Researcher: The target is a GIY-YIG domain-containing protein from Bacteria, and the starting binder is an antibody Fv, each chain numbered straight through from its first residue.
Target sequence: MNKKSIQLDWKGYFEYTDGNVQKYAPTKAGVYKIGIKQKDEKLAVRYVGQANDLDRRLKEHLDLDNEPNECLVERLRKYHAEFSFAEVSTQSDRDGAEKALYDFYKPACNDADTIPNGPDIEINPR
Starting design: VH: EVQLVQSGAEVKKPGASVKVSCKASGYTFTKYFIHWVRQAPGQGLEWMGRISTASGDTNYAQKFQGRVTMTRDTSISTAYMELSRLRSDDTAVYYCARGIFNYWGQGTLVTVSS VL: QSVLTQPPSVSEAPRQRVTISCSGSSSNIGKSETHWYQQLPGKAPKLLIYYDDRRPAGVSDRFSGSKSGTSASLAISGLQSEDEADYYCAAIDRSLREVVFGGGTKLTVL

This is the structural model for those sequences.
Amino acid sequence: MNKKSIQLDWKGYFEYTDGNVQKYAPTKAGVYKIGIKQKDEKLAVRYVGQANDLDRRLKEHLDLDNEPNECLVERLRKYHAEFSFAEVSTQSDRDGAEKALYDFYKPACNDADTIPNGPDIEINPR
Amino acid sequence: EVQLVQSGAEVKKPGASVKVSCKASGYTFTKYFIHWVRQAPGQGLEWMGRISTASGDTNYAQKFQGRVTMTRDTSISTAYMELSRLRSDDTAVYYCARGIFNYWGQGTLVTVSS
Amino acid sequence: QSVLTQPPSVSEAPRQRVTISCSGSSSNIGKSETHWYQQLPGKAPKLLIYYDDRRPAGVSDRFSGSKSGTSASLAISGLQSEDEADYYCAAIDRSLREVVFGGGTKLTVL
């Protein structure tokens, strides 16, 4: 029948610093987007993800010497970045939302092989 | 199809150096770190370091600092690991792996014996 | 001796369930995602679980991962003889700035 639809309550974008992650990102489960500022002042979403703890995960990406995603490391070192997130409490909905965000943005820094096989859901990507 | 194909087995004497290659195909080489992991006979996995394929920047495990050099040639999508001043306890299978270790090379046996 | 501690071996009967523990610290499992690898005899390791509890395409839902505090666990249900292998956990240790592996666990299906 019709696929499930979830209206995400996006917060941000905020400048991507440890201080702003601490200030704005909850210790709750959800999905998130990392945008990189382009020459035309627009953000391009370069990474999407999910976490059981948004605050922790977003801080982990900023530990660049230990960040496993090379594309993300190179961009976070070189460019102005911002983040946005939405709380999503269940794993199934997070998998579906992450998949939908990946399909919508096709972010340069995501590894297609690690995007979860989530349910086919409709979301508001922004 | 993502593949990492490593160079063949090597036999070395103590004090020598070895350079193992890892040729990547089926994906954008400069998008992912390449890691090097070794496994001595009957032992577990031991991380040696990683290289940024885009920038060439490296991060080596402290144990290998000063003996290991990791390089890459983006024109042929190939990463290299060189281990110098070899000793008998460097006998191991050496693997390259991509990103979060979701793809591994087939391994290269390096035997160090007098 | 490994930074992450695993039991050296576990065994269980076919079709049963087994868990393999991986004990770390606040500098590794407590601050980083845990991944699990299967290594069949004579083969390179293969990713089973990434980001604590996710399966890559092609990995059976008989395999599951979980994490609590500074410990991670791999569970294998419906054990089959093909599951006999060595299993390794891994995480980044943010204090050492290194990837660390567990010592490995040999699974025997009796």
Everything we discuss, structures and outcomes alike, is computed by a structure prediction model, and none of it has been checked by experiment. The first mutation is light-chain Arg54Tyr, in CDR-L2. In the starting design, Arg54 hydrogen-bonds to and packs against the target's Gln50, and forms a salt bridge with the target's Glu98. Is binding lost with Tyr?

Modeller: Yes, predicted binding declines, so the starting design stays the baseline. The model finds no placement of Tyr54 it can trust, so there are no new contacts to read. A plausible reason is that a bulky, rigid ring is a poor substitute for a flexible polar chain beside Gln50.

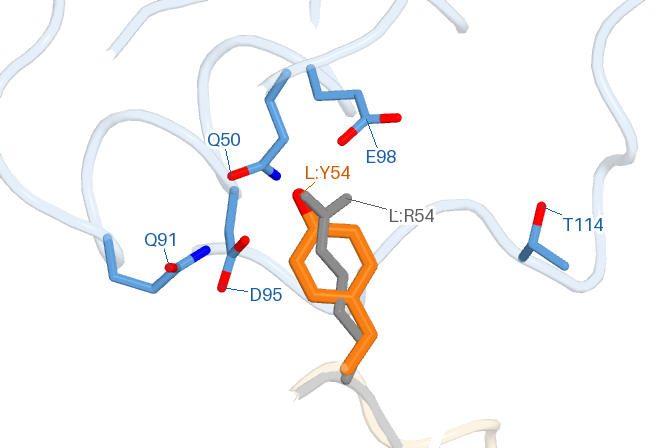
Light-chain Arg54Tyr laid onto the earlier design's pose, with the old side chain in gray, the new one in orange and target residues, including Gln50 and Glu98, in blue. These views use one predicted model apiece and draw its polar contacts as dashes; the discussion ignores those that don't recur across predictions.

Researcher: Next is light-chain Arg97Asn, in CDR-L3. Arg97 packs against the target's Asp65 and pairs with it in a salt bridge. Determine whether binding rises after this mutation.

Modeller: No, it is predicted to fall, and the baseline is unchanged. The complex is not modelled confidently enough to say what Asn97 touches. Asn is shorter and uncharged, so it cannot keep the salt bridge with Asp65. That may contribute, though the contacts alone don't prove it.

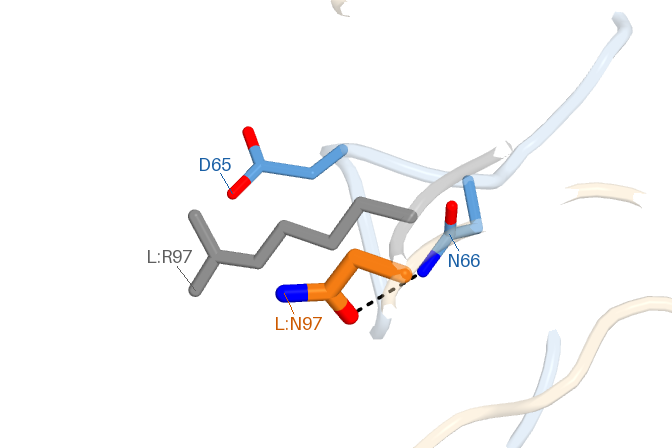
Light-chain Arg97Asn beside target residues Asp65 and Asn66.

Researcher: Now light-chain Tyr50Trp. Tyr50 is a framework residue next to CDR-L2. Its side chain hydrogen-bonds to the backbone of the target's Thr114, and its ring rests against the same residue. Gain, loss or no change?

Modeller: A predicted loss, so Tyr50 stays in the baseline. The model gives no dependable position for Trp50. Trp is larger than Tyr and lacks its hydroxyl group, so the likely problem is a poorer fit, a lost hydrogen bond to Thr114, or both.

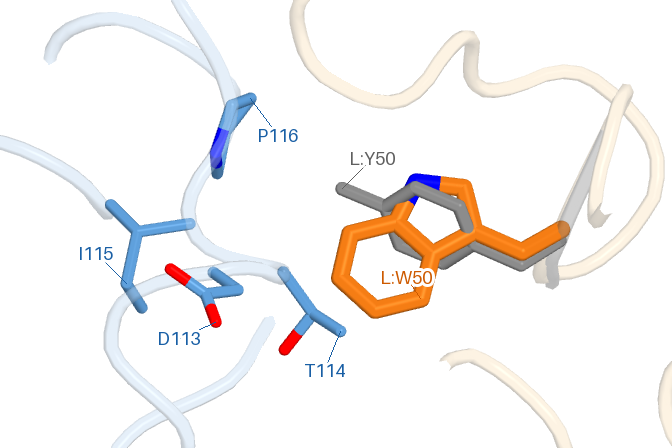
Light-chain Tyr50Trp laid onto the earlier design's pose, near target residues Asp113, Thr114, Ile115 and Pro116.

Researcher: Over to the heavy-chain, with Ser55Ile in CDR-H2. Ser55 sits at the edge of the interface, making only slight contact with the target's Glu70 and Glu74. Is this mutation harmful or helpful to the complex with the target?

Modeller: Harmful, according to the prediction, and the baseline keeps Ser55. No reliable contacts can be given for Ile55. The mutation puts a bulkier, greasy side chain near two acidic residues, which probably suits neither the space nor the chemistry.

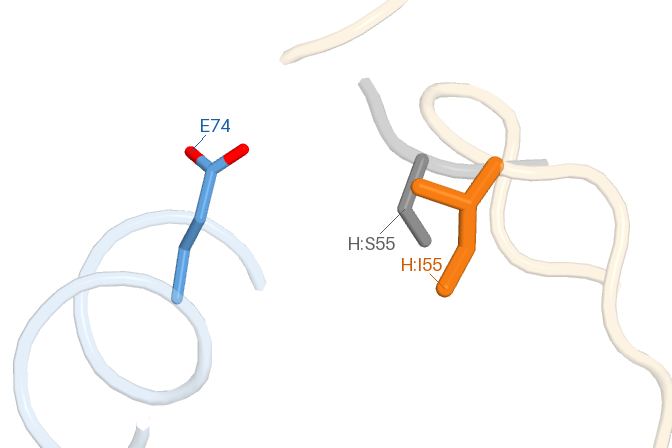
Heavy-chain Ser55Ile near target residue Glu74.

Researcher: Same position, opposite character: heavy-chain Ser55Lys. The baseline is the same, so Ser55 still only grazes the target's Glu70 and Glu74. Any binding penalty from a positive charge there?

Modeller: Yes, a predicted penalty, and Ser55 stays. Again the modelled complex is too uncertain to assign contacts. On charge alone, Lys might be expected to suit the two glutamates, so attraction is evidently not enough here. Ile and Lys are both much larger than Ser, which makes size the simpler inference for both results.

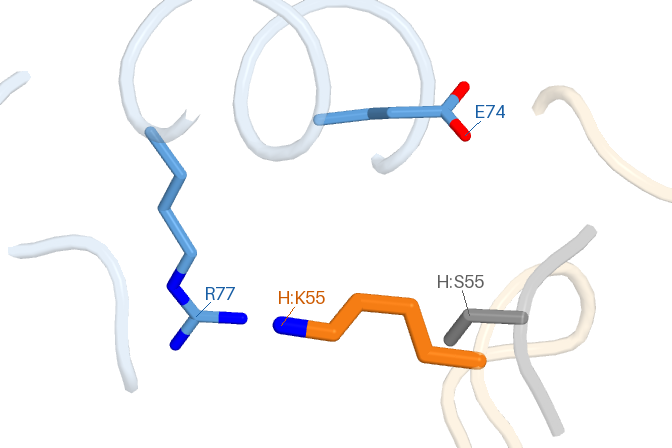
Heavy-chain Ser55Lys near target residues Glu74 and Arg77.

Researcher: Back to the light-chain, with Glu33Ser in CDR-L1. Glu33 packs against the target's Arg57 and forms a salt bridge with it, but it also lies close to the target's Glu60, which carries the same negative charge. Is binding lost with this mutation?

Modeller: No, it's gained, by prediction, and Glu33Ser is carried into the new baseline. Ser33 hydrogen-bonds to Glu60 through both its backbone and its side chain. Light-chain Tyr51 now hydrogen-bonds to and packs on Arg57, while the heavy-chain Lys31 backbone bonds to the backbone of the target's Glu70. There are losses too: heavy-chain Phe33 no longer packs on the target's Val73, Arg50 drops its bond to the backbone of Glu67, and Ala54 drops its backbone bond to Glu70. The likely benefit is that a small, neutral, polar residue removes the repulsion from Glu60.

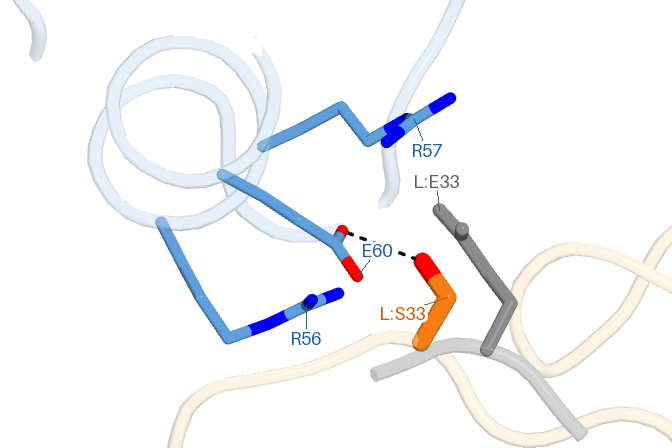
Light-chain Glu33Ser near target residues Arg56, Arg57 and Glu60.

Researcher: With Ser33 in place, consider heavy-chain Lys31Asn, in CDR-H1. Lys31 shares that backbone-to-backbone hydrogen bond with the target's Glu70, packs against Cys71, and uses its side chain to bond to the backbone of Ala108. Determine whether binding rises after the mutation.

Modeller: No, it falls in the prediction, and Lys31 stays in the baseline. The model doesn't settle on a trustworthy arrangement for Asn31. Asn is shorter than Lys, so one possible cause is that it cannot reach Ala108 as Lys does.

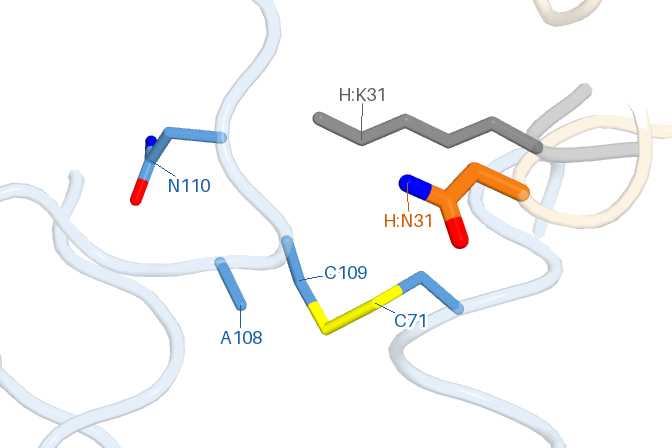
Heavy-chain Lys31Asn near target residues Cys71, Ala108, Cys109 and Asn110.

Researcher: Let's return to light-chain position 54, this time with Arg54Gln. In the current baseline, Arg54 packs on the target's Gln50 and forms a salt bridge with Glu98. Gain, loss or no change?

Modeller: A predicted gain, so Arg54Gln joins Glu33Ser in the baseline. Gln54 packs on Gln50 and hydrogen-bonds to it, while the salt bridge with Glu98 disappears. The charge therefore seems dispensable here. A flexible, polar side chain that pairs well with Gln50 appears to matter more.

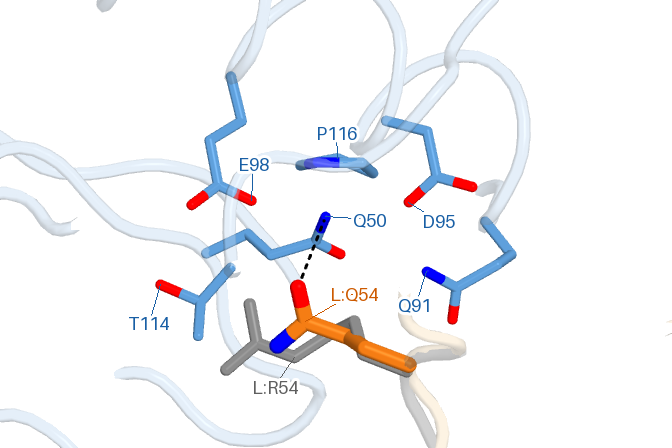
Light-chain Arg54Gln near target residues Gln50, Glu98 and Thr114.

Researcher: Does that new baseline alter the picture for heavy-chain Lys31Asn? Lys31 now has backbone-to-backbone hydrogen bonds with the target's Glu70 and Cys71, packs on Cys71 and Cys109, and still reaches the backbone of Ala108 with its side chain. Is the mutation harmful or helpful to the complex?

Modeller: Harmful again, as predicted, and Lys31 remains. This time the contacts can be read. Asn31 keeps the backbone bonds to Glu70 and Cys71 and the packing on Cys71, but loses the bond to Ala108 and the packing on Cys109. Heavy-chain Tyr32 gains a bond to the backbone of the target's Asp111, which evidently doesn't compensate. The shorter reach of Asn is the likeliest explanation.

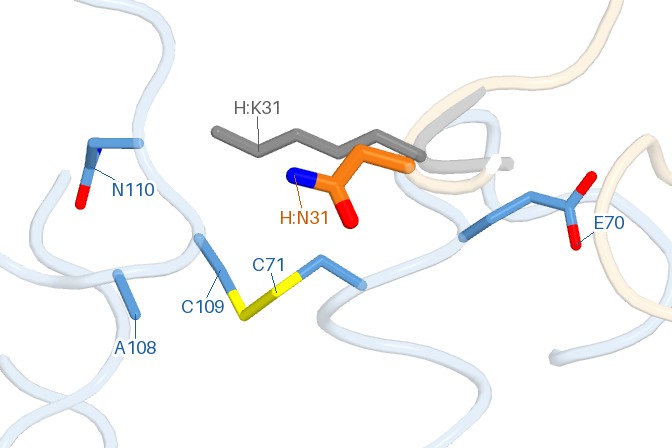
Heavy-chain Lys31Asn in the updated design, near target residues Glu70, Cys71, Ala108 and Cys109.

Researcher: Now heavy-chain Ala54Ser, in CDR-H2. Ala54 touches the target through a backbone hydrogen bond to Glu70. Any binding penalty?

Modeller: None, and no bonus either: the two are predicted to be about equal, so the baseline keeps Ala54. Ser54 bonds to Glu70 with its side chain instead of its backbone. One hydrogen bond to the same glutamate seems to have replaced another, which would fit the flat result.

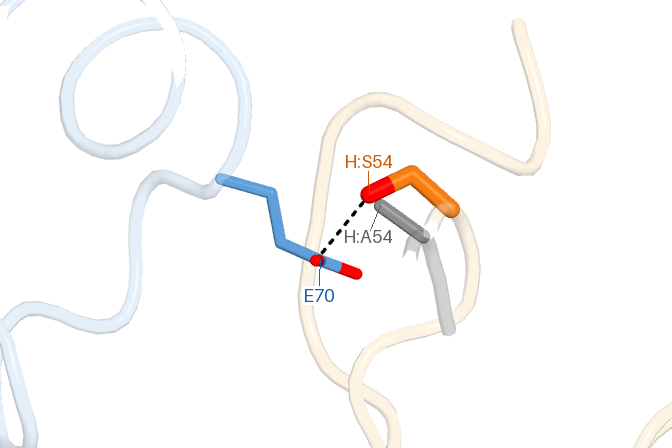
Heavy-chain Ala54Ser near target residue Glu70.

Researcher: Next, light-chain Gln54Ala, which trims the Gln now in the baseline. Gln54 hydrogen-bonds to the target's Gln50 and packs against it. Is binding lost?

Modeller: Yes, predicted binding declines, and by a large margin. Gln54 stays. The model offers no confident placement for Ala54. Ala is short and has no polar group in its side chain, so it cannot replace the hydrogen bond to Gln50, and that is probably a major part of the loss.

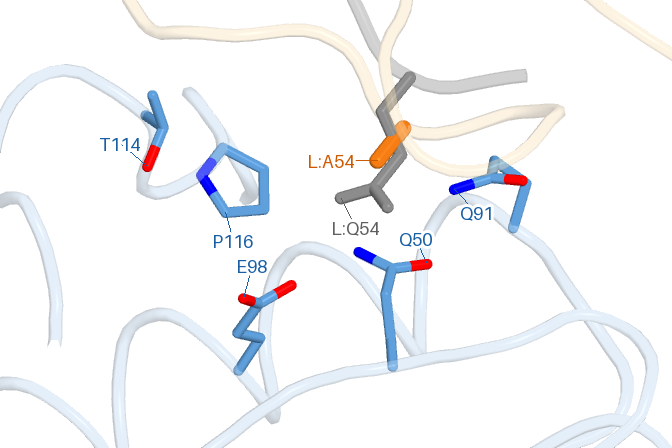
Light-chain Gln54Ala near target residues Gln50, Gln91 and Glu98.

Researcher: Two mutations together this time, both in CDR-L3: light-chain Ile92Val + Arg97Ser. Ile92 packs on the target's Asn66, and Arg97 forms a salt bridge with Asp65. Determine whether binding rises.

Modeller: Yes, it rises in the prediction, and both mutations enter the baseline. Val92 still packs on Asn66. Ser97 gives up the salt bridge with Asp65 and hydrogen-bonds to Asn66 instead. That bond may help, but the pair was not separated, so neither mutation can take the credit. Arg97Asn was predicted to be worse alone on the starting design, so losing the charge cannot by itself decide the outcome at this position.

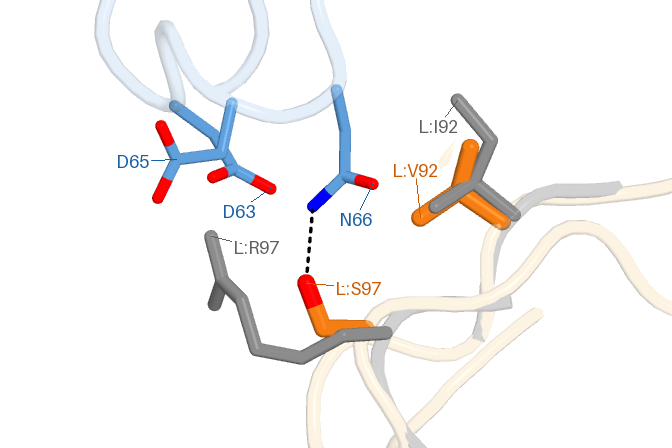
Light-chain Ile92Val + Arg97Ser near target residues Asp63, Asp65 and Asn66.

Researcher: Now light-chain Lys31Ser, in CDR-L1, not to be confused with the heavy-chain Lys31. This Lys makes only marginal contact with the target's Arg56 and Glu60. Gain, loss or no change?

Modeller: No change worth acting on: the prediction puts the two designs about level, and the baseline keeps Lys31. Ser31 has the same marginal contact with Arg56 and Glu60. A side chain that contributes so little at the interface can probably be swapped at little cost.

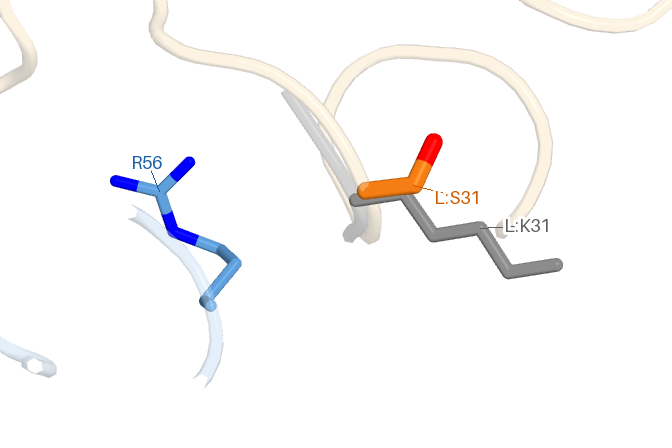
Light-chain Lys31Ser near target residue Arg56.

Researcher: What about light-chain Ser33Pro, at the CDR-L1 position changed earlier? Ser33 hydrogen-bonds to the target's Glu60 through both backbone and side chain. Is Pro harmful or helpful to the complex?

Modeller: Harmful, and the predicted drop is large, so Ser33 stays. Pro33 packs on Glu60 but makes neither hydrogen bond. Around it, light-chain Tyr51 swaps its side-chain bond to Arg57 for a backbone one and packs on the target's His61. Heavy-chain Phe33 gains a backbone bond to Glu70, but Lys31 loses its own, and light-chain Ser97 loses its bond to Asn66. Pro has no polar side chain to offer Glu60, which likely accounts for part of the damage.

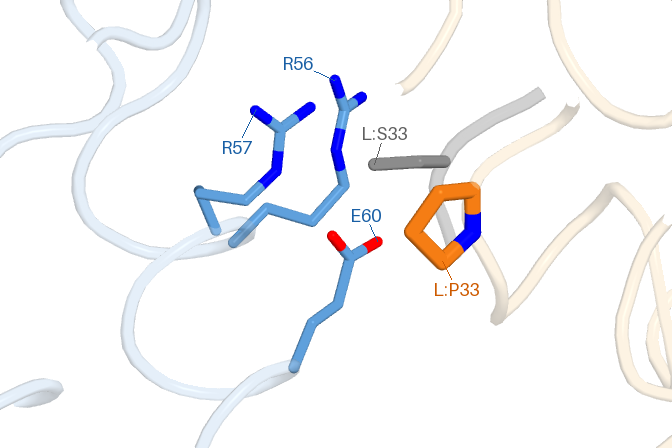
Light-chain Ser33Pro near target residues Arg56, Arg57 and Glu60.

Researcher: Another pair, now in the heavy-chain: Asn59Ser in CDR-H2 + Arg98Ile in CDR-H3. Asn59 has only a faint contact with the target's Asn66, whereas Arg98 forms a salt bridge with Asp111. Any binding penalty?

Modeller: Yes, a predicted penalty, and neither mutation is kept. Ser59 and Ile98 both lack a steady contact with the target, and heavy-chain Asn102 loses its hydrogen bond to Asp111 as well. Ile carries no charge to pair with Asp111, so the broken salt bridge is a reasonable suspect. With two mutations made at once, though, the blame can't be assigned firmly.

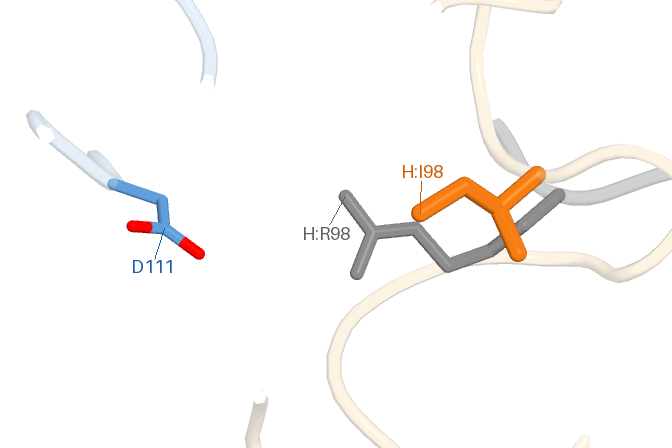
Heavy-chain Arg98Ile, from the design that also carries Asn59Ser, near target residue Asp111.

Researcher: Then heavy-chain Thr53Ser, in CDR-H2. Thr53 hydrogen-bonds to the target's Glu70 with both its backbone and its side chain. Is binding lost with the smaller residue?

Modeller: No, it's preserved: the prediction rates the two about the same, and Thr53 stays in the baseline. Ser53 keeps the backbone bond to Glu70 but not the side-chain one. The surviving bond, along with the other heavy-chain contacts to Glu70, may be enough to hold this spot.

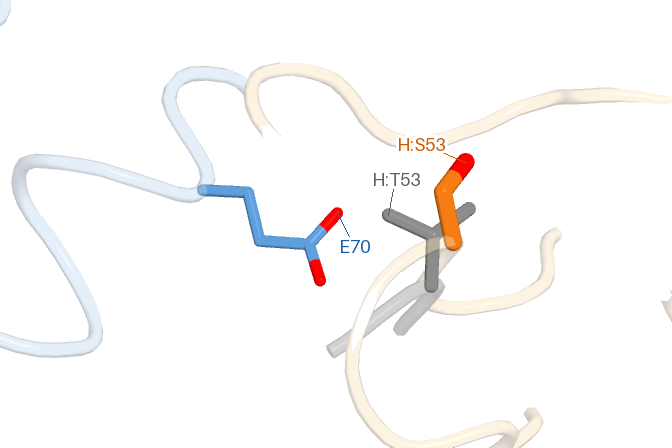
Heavy-chain Thr53Ser near target residue Glu70.

Researcher: Now heavy-chain Tyr32His, in CDR-H1. Tyr32 packs against the target's Asn69 and Asp111. Determine whether binding rises after this mutation.

Modeller: Yes, it rises, by prediction, and Tyr32His is carried forward. His32 makes a backbone hydrogen bond to Glu70. Heavy-chain Phe33 gains one too, and Arg50 bonds to the backbone of Glu67 again. In exchange, Lys31 loses its backbone bond to Glu70 and its packing on Cys109, and Asn102 loses its bond to Asp111. His is smaller than Tyr, which may let the loop settle differently, but the mixed contacts don't clearly explain the gain.

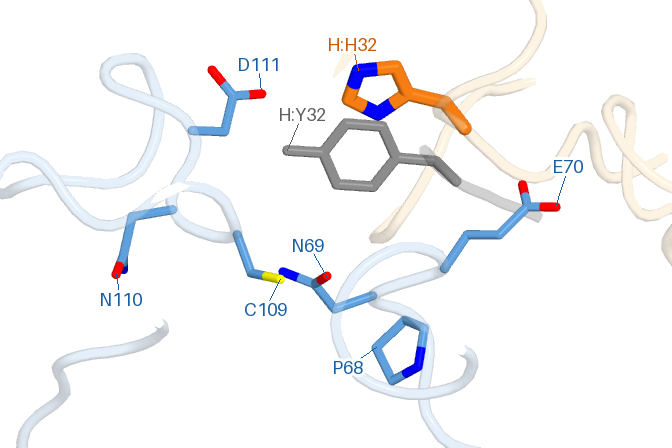
Heavy-chain Tyr32His near target residues Pro68, Asn69, Glu70 and Asp111.

Researcher: Which design stands as the overall best, and what does it carry?

Modeller: It is this latest baseline, with light-chain Glu33Ser + Arg54Gln + Ile92Val + Arg97Ser and heavy-chain Tyr32His. It is predicted to be far better than the starting design, with a confidently modelled interface.
Final design: VH: EVQLVQSGAEVKKPGASVKVSCKASGYTFTKHFIHWVRQAPGQGLEWMGRISTASGDTNYAQKFQGRVTMTRDTSISTAYMELSRLRSDDTAVYYCARGIFNYWGQGTLVTVSS VL: QSVLTQPPSVSEAPRQRVTISCSGSSSNIGKSSTHWYQQLPGKAPKLLIYYDDQRPAGVSDRFSGSKSGTSASLAISGLQSEDEADYYCAAVDRSLSEVVFGGGTKLTVL

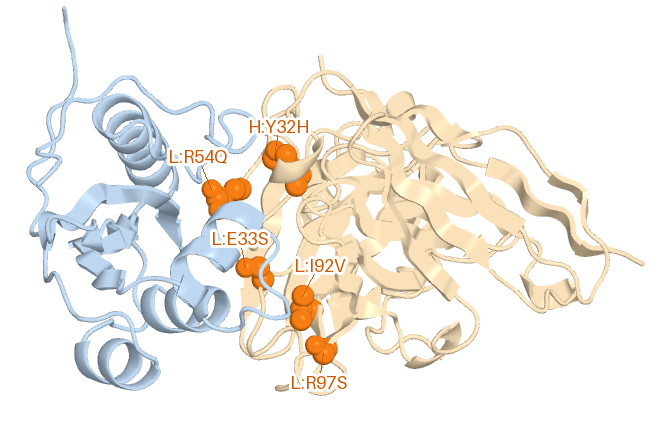
The whole final complex, with the target in pale blue, the binder in pale orange and the side chains that differ from the starting design as orange spheres.

Researcher: So what does this target want from a binder?

Modeller: The predictions favor matching its polar, largely acidic surface with side chains of the right size, not simply adding positive charge. In the light-chain, position 33 favors a small polar Ser beside Glu60; Glu brings like charge, and Pro loses the hydrogen bonds. Position 54 favors a flexible polar Gln against Gln50. Arg is predicted to be weaker, and Tyr and Ala are best avoided. Tyr50 is worth keeping at Thr114 in preference to Trp. In CDR-L3, Val92 with Ser97 is favored as a pair, while Asn97 alone did poorly on the starting design.

In the heavy-chain, several CDR-H1 and CDR-H2 residues gather around Glu70. His32 is favored over Tyr, and Ser55 should stay small, since both Ile and Lys are predicted to hurt. Lys31 is preferred to Asn, although that was tested only before Tyr32His rearranged its contacts. Arg98 is worth keeping for its salt bridge with Asp111, with the caution that its loss was tested only alongside Asn59Ser. Heavy-chain positions 53 and 54 and light-chain position 31 look tolerant of the swaps tried, so they offer freedom more than improvement.